Editing a nanobody against an Exiguobacterium hydrolase

A tryptophan on a helix, beside a strand bearing phenylalanines, marks this site on an alpha/beta hydrolase from Exiguobacterium. The binder is a nanobody, numbered sequentially along its chain rather than by an antibody scheme. All structures and outcomes here are computed predictions, untested by experiment.

Target: MLDQFSFTLPTEVIRGRKRIVRVYRPDFVSADERIPVLYMHDGQNVFDGKTATIGEGWSIDRHIEDLKLPLMVVAIASAPDWLDRYDEYSFYEDEMLYRRIGPELAKTRPTLGGRGRAYADWLMKELKPWIDERYATDPDDVGVMGSSMGGVISLYMMTAYPSIRRVGSLSTAA

Starting nanobody: QVQLQESGGGLVQPGGSLRLSCAASGTIANIKMMGWYRQAPGKERELVASIFKSGTLEYAESVEGRFTISRDNVKNTLYLQMNSLKPEDTAMYYCRDNDTGSWGQGTQVTVSS

The two are predicted to dock like this:
């Protein structure tokens, strides 16, 4: 079963304010069985290719079904702009701004990175409790996963939030 | 414990608008999350919209862009503004204090020509 929700956050938390969240719960698990939750960044890429920015998507729902894993997935769409995505997936401001985006684009952007804590706080303090209220979850068995900068923010989140017991990275950016 | 009472339901034509109110018996400013739910005949109760203490808003896909949740912490009232109503929006609408799990009594919305 795949559900979709739209969250609108205050501007000071996340640029672009609106986030699509998709929730996959395997049908082979009863609705009242408490199972772990995997939170995935770049949620547009998690399932099929219709929403993917990388072509086919990762088909995580298919892998869970094939392996019969009792695991929920909460897929959080990234900001559509790659600079806003970078900001949200970085805990620290990037002082090498001109090297990463070039001098022309840097003229219009005062900082790069450093919104990762606000994003992670929203996820753990609002989205997670909201998910735990709506679905039968093990609130103490939480994983985070992402690709590239999504993997970087996932690693930082594991160090900052003790309830995160598992972390995955598909391709960690340097 | 806060008691909740919905009002503002009624009969409207497709494309019409209604504003639902949920009056609370006490202070709502510190409630972490409140929501509107609906139950159509023969269906399970479903979440329509949520509002968080922080100002975060959530909407179900079926109502996004048409419905607006808000609250007034001075009047202790939760609102649901419903625009561009469709026959599929016909249901009993309930407000909920998600911190305590308390429900209101409900108000009927019927969208029919």
């Amino acid at each position: 079963m795949l559900d979709q929700f739209s969250f609108t956050l205050p501007t000071e938390v996340i640029r672009g304010r609106k986030r699509i969240v998709r929730v996959y719960r395997p049908d082979f698990v009863s609705a009242d069985e408490r199972i772990p939750v995997l939170y995935m960044h770049d949620g547009q890429n998690v399932f099929d290719g219709k929403t993917a920015t990388i072509g086919e998507g990762w088909s995580i729902d298919r892998h869970i079904e094939d392996l019969k894993l009792p695991l929920m997935v909460v897929a959080i769409a990234s900001a559509p702009d790659w600079l806003d995505r970078y900001d949200e997936y970085s805990f620290y401001e990037d002082e090498m701004l001109y090297r990463r985006i070039g001098p022309e684009l840097a003229k219009t952007r005062p900082t790069l990175g450093g919104r990762g804590r606000a994003y992670a706080d929203w996820l753990m303090k609002e989205l997670k409790p909201w998910i735990d209220e709506r679905y039968a979850t093990d609130p103490d068995d939480v994983g985070v996963m992402g690709s590239s900068m999504g993997g970087v923010i996932s690693l930082y989140m594991m160090t900052a939030y003790p309830s995160i017991r598992r972390v995955g990275s598909l391709s960690t950016a340097a | 414990q806060v008691q909740l009472q919905e009002s503002g339901g009624g009969l409207v034509q497709p494309g019409g608008s209604l504003r639902l109110s949920c009056a609370a018996s006490g202070t709502i400013a510190n409630i972490k999350m409140m929501g509107w739910y609906r139950q159509a005949p023969g269906k399970e109760r479903e979440l329509v919209a949520s509002i968080f203490k922080s100002g975060t808003l959530e909407y179900a896909e079926s109502v996004e862009g048409r419905f607006t949740i808000s609250r007034d912490n001075v009047k202790n009232t939760l609102y649901l503004q419903m625009n561009s109503l469709k026959p599929e929006d016909t249901a009993m609408y309930y407000c909920r204090d998600n911190d305590t799990g308390s429900w209101g009594q409900g108000t009927q919305v019927t969208v029919s020509s």

Each mutant is compared with the reference, the best design so far. Edits always name binder residues.

Problem: S50 in CDR2 hydrogen-bonds to target W130. Does S50L confer improved predicted recognition of the target?

Solution: No, predicted recognition worsens sharply, and the mutant cannot be placed reliably. Leucine cannot form the hydrogen bond and probably crowds the tryptophan.

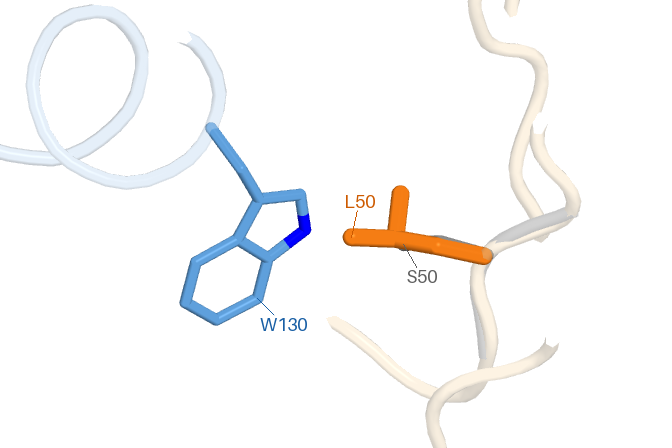
S50L laid onto the reference pose near target W130, with the old side chain gray, the new one orange and target residues blue. Here and below, any dashes link polar atoms that lie close in one sampled model; only those that persist from model to model count as bonds in the text.

Problem: E58 in CDR2 lies against target F5, F7 and W130. Describe the change in predicted affinity resulting from E58D.

Solution: Predicted affinity falls steeply, and no dependable binding mode emerges. Aspartate is one methylene shorter, so it likely brings charge where the rings favor hydrocarbon.

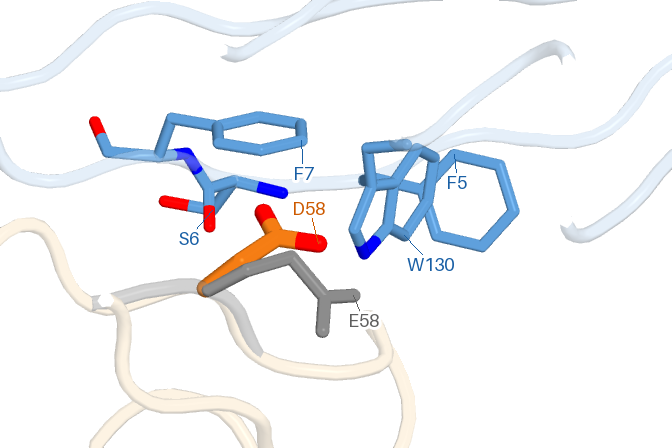
E58D laid onto the reference pose, with target F5, S6, F7 and W130.

Problem: S54 in CDR2 hydrogen-bonds to target E126. Tell me whether the S54D mutant gains or loses predicted affinity.

Solution: It loses a great deal of predicted affinity, and its placement is uncertain. A hydrogen-bond donor becomes a negative charge, which probably repels E126.

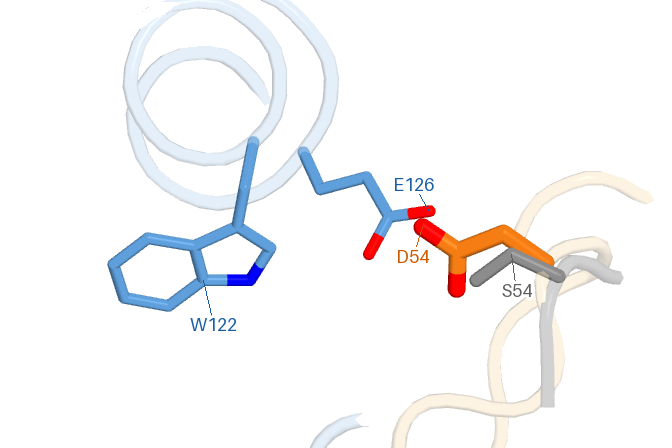
S54D laid onto the reference pose, with target W122 and E126.

Problem: R96 in CDR3 forms a salt bridge with target E133. Would R96N hurt how this binder sticks in the model?

Solution: No, likely no real effect. N96 makes no lasting contact and binder S50 loses its bond to W130, but binder N98 now hydrogen-bonds to E133, perhaps compensating. The reference keeps R96.

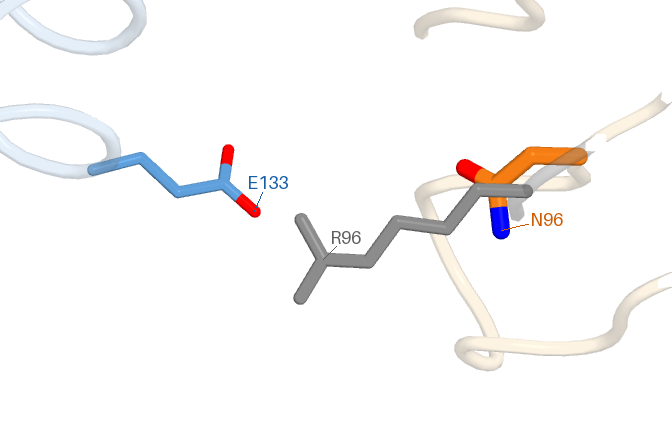
R96N with target E133.

Problem: L57 in CDR2 makes a backbone-to-backbone hydrogen bond with target T8. Does L57T confer improved predicted recognition?

Solution: Yes, predicted recognition improves, and this mutant becomes the reference. The backbone bond persists, binder T56 reaches target F7, and binder N98 bonds to E133, although binder Y59 and E64 lose their contacts with target S6. Threonine's branched side chain favors an extended backbone, which may steady the pairing with the target's strand.

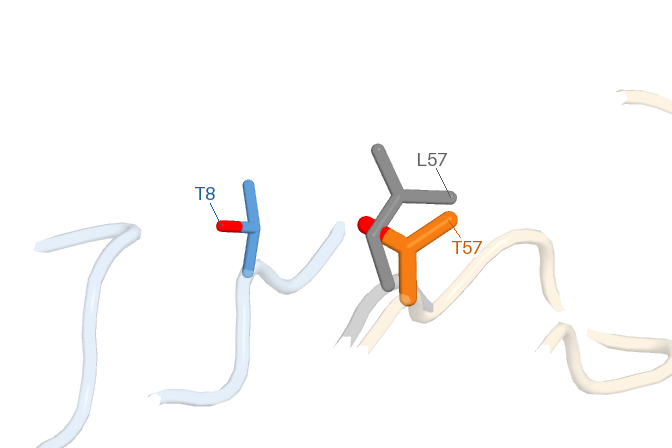
L57T with target T8.

Problem: G55 in CDR2 only brushes target T8 and P10. Describe the change in predicted affinity resulting from G55H.

Solution: Predicted affinity drops sharply, with no trustworthy placement. The loop may need glycine's backbone freedom, or there may be no room for a ring beside P10.

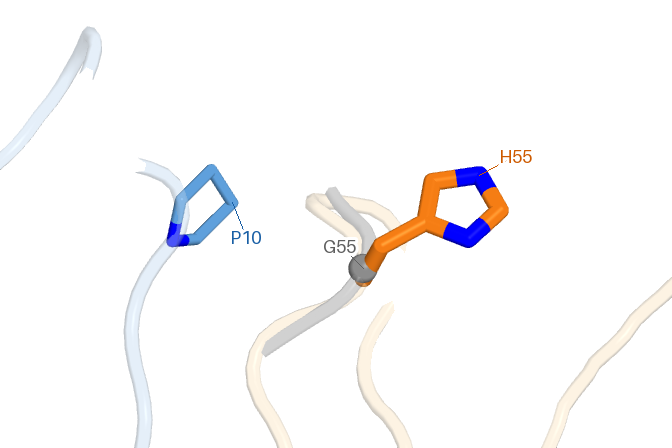
G55H with target P10.

Problem: E58 rests against target F7 and W130, while N98 in CDR3 hydrogen-bonds to target E133. Tell me whether the mutant with E58A and N98R gains or loses predicted affinity.

Solution: It gains predicted affinity, and both edits are carried forward. A58 still touches both rings, and R98 lies along E133 in a salt bridge. Binder Y59 and E61 make backbone bonds to target S6 and Q4, while T56 leaves F7. Removing a charge beside the rings and adding one opposite E133 both look favorable, but this mutant cannot separate their shares.

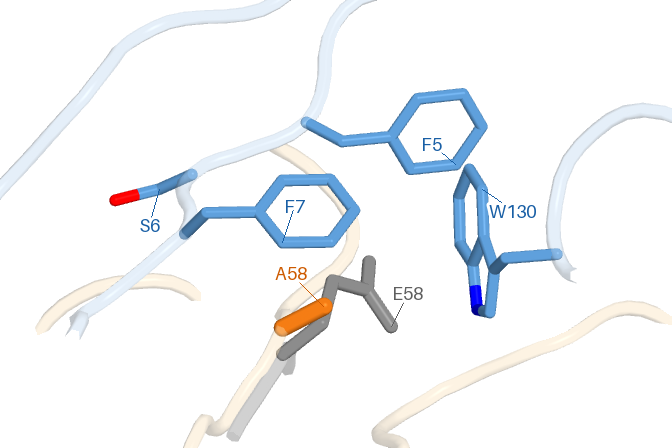
E58A with target F5, S6, F7 and W130.

Problem: S54 donates its hydrogen bond to target E126. Would S54Q hurt how this binder sticks in the model?

Solution: Yes, it is predicted to hurt. Q54 only grazes target P10 and E126. Glutamine can donate hydrogen bonds, but it is probably too long to make this one.

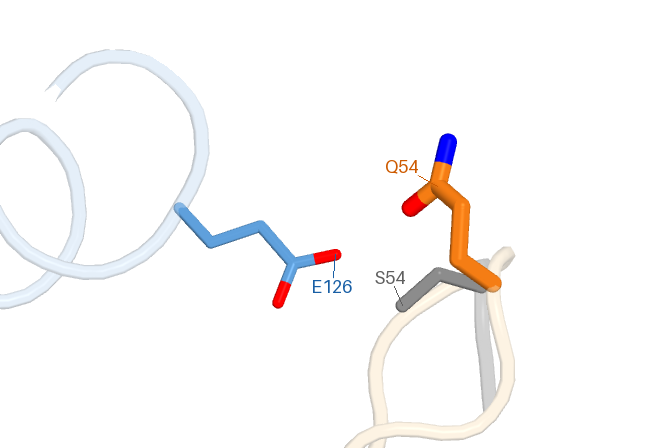
S54Q with target E126.

Problem: A58 nestles against target F7 and W130. Does A58G confer improved predicted recognition?

Solution: No, predicted recognition is much worse. G58 just skims target S6 and F7, binder L47 leaves target R134, and binder R98 shifts its packing from E133 to W130. Losing the methyl group likely leaves a gap beside the rings and loosens the backbone.

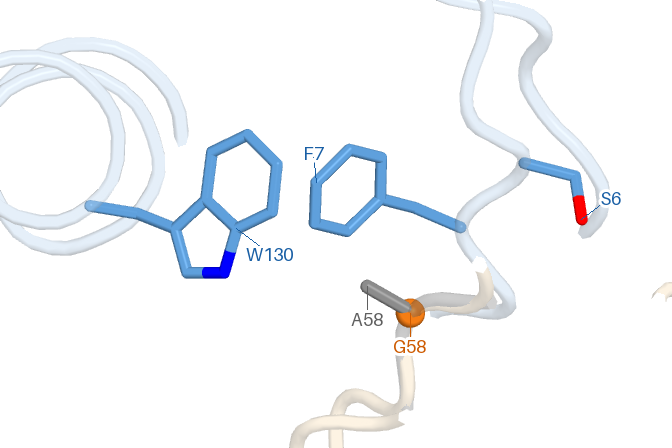
A58G with target S6, F7 and W130.

Problem: The methyl group of A58 meets target F7 and W130. Describe the change in predicted affinity resulting from A58T.

Solution: Predicted affinity falls a long way. T58 keeps both ring contacts and adds a hydrogen bond to the backbone of target S6, but binder E61 loses target Q4 and binder E64 loses S6. The branched, polar side chain may push the neighboring stretch away from the strand.

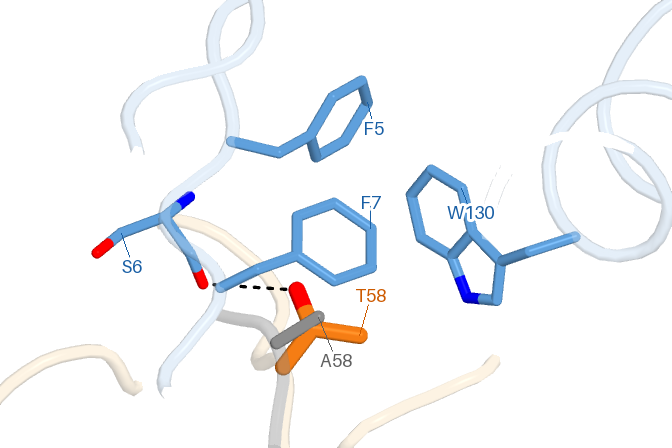
A58T with target F5, S6, F7 and W130.

Problem: T56 in CDR2 leans on target L9 and hydrogen-bonds to E126. Tell me whether the T56Y mutant gains or loses predicted affinity.

Solution: It loses predicted affinity heavily, and no convincing complex forms. Tyrosine is probably too bulky here, with its hydroxyl too far out to replace threonine's.

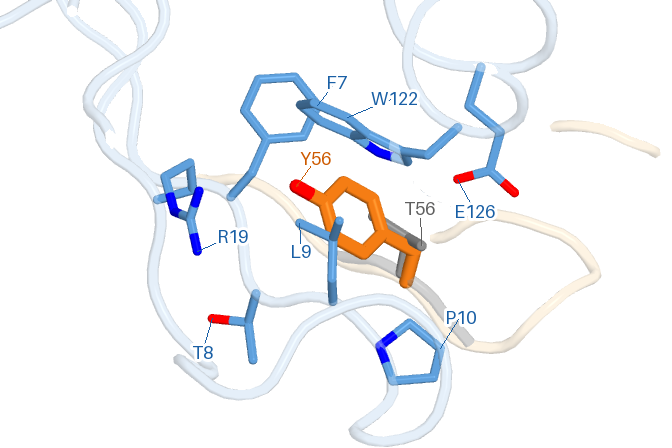
T56Y laid onto the reference pose, with target F7, T8, L9, P10, R19, W122 and E126.

Problem: I31 in CDR1 has no persistent contact with the target. Would I31T hurt how this binder sticks in the model?

Solution: No, it is predicted to help, and this mutant becomes the reference. T31 makes no lasting contact either, and binder R98 stops packing against target E133. The contacts do not explain the gain.

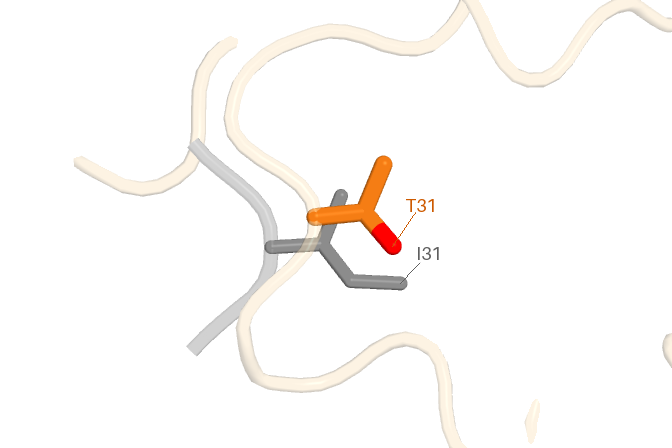
I31T, with no target residue close enough to be drawn.

Problem: T57 pairs its backbone with that of target T8. Does T57N confer improved predicted recognition?

Solution: No, predicted recognition worsens, although the backbone bond survives and binder R98 lies against E133 again. Asparagine is less inclined to form a strand, which may account for it.

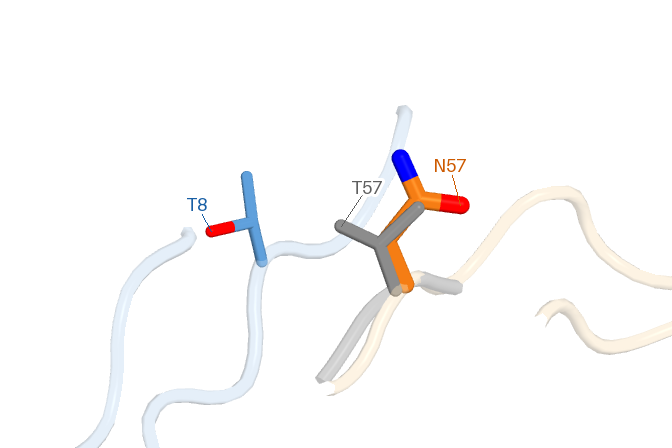
T57N with target T8.

Problem: T57 holds the backbone bond to target T8, and A58 touches target F7 and W130. Describe the change in predicted affinity resulting from T57L with A58S.

Solution: Predicted affinity falls steeply. L57 keeps the backbone bond and binder R98 rests on E133, but S58 touches only F7. A hydroxyl may suit the aromatic patch poorly, though neither edit is tested alone here.

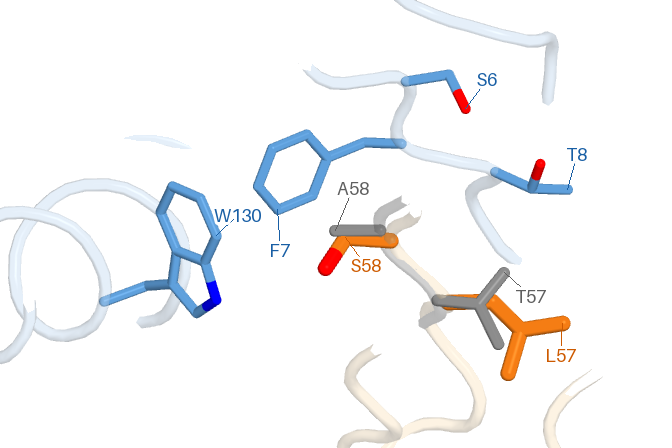
A58S and T57L with target S6, F7, T8 and W130.

Problem: T57 bonds to the backbone of target T8, while R98 now only skims target W130, E133 and R134. Tell me whether the mutant with T57L and R98N gains or loses predicted affinity.

Solution: Neither; predicted affinity is about unchanged, and the reference stands. L57 keeps the backbone bond, and N98 grazes E133. Unless the edits offset each other, neither T57 nor R98 is essential in this background. That hints that A58S drives the previous loss and E58A the earlier paired gain.

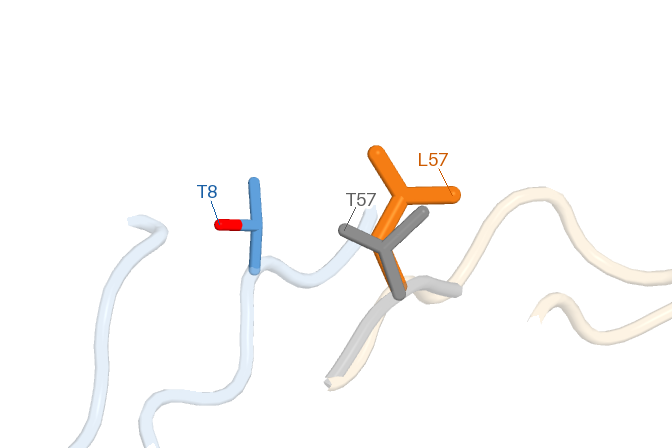
T57L with target T8.

The best design overall carries I31T, L57T, E58A and N98R. It is predicted to bind far better than the starting nanobody, with a confidently modelled interface.

Final nanobody: QVQLQESGGGLVQPGGSLRLSCAASGTIANTKMMGWYRQAPGKERELVASIFKSGTTAYAESVEGRFTISRDNVKNTLYLQMNSLKPEDTAMYYCRDRDTGSWGQGTQVTVSS

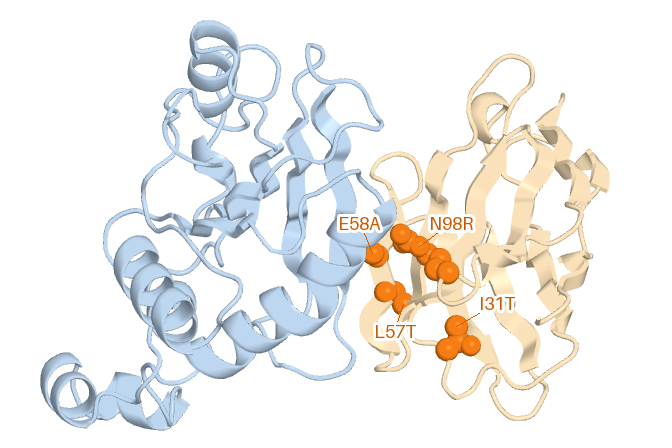
The final complex, with the target pale blue, the binder pale orange and side chains that differ from the start as orange spheres.

For this target, the predictions favor a binder that pairs with its strand and surrounds W130. Binder T57, Y59 and E61 make backbone bonds to target T8, S6 and Q4, and binder E64 forms a salt bridge with target K18. Binder M33, L47 and F52 supply hydrophobic packing around W130, while the small S50 hydrogen-bonds to it. Position 58 does best with alanine's nonpolar methyl against F7 and W130, and target E126 is best met by the short hydroxyl side chains of S54 and T56.

The predictions also favor glycine at binder position 55, threonine at 31, and threonine or leucine at 57, while salt bridges to target E133 appear dispensable. They disfavor bulk at 50, 55 and 56, an acidic or long side chain at 54, asparagine at 57, and glycine, aspartate, threonine or probably serine at 58.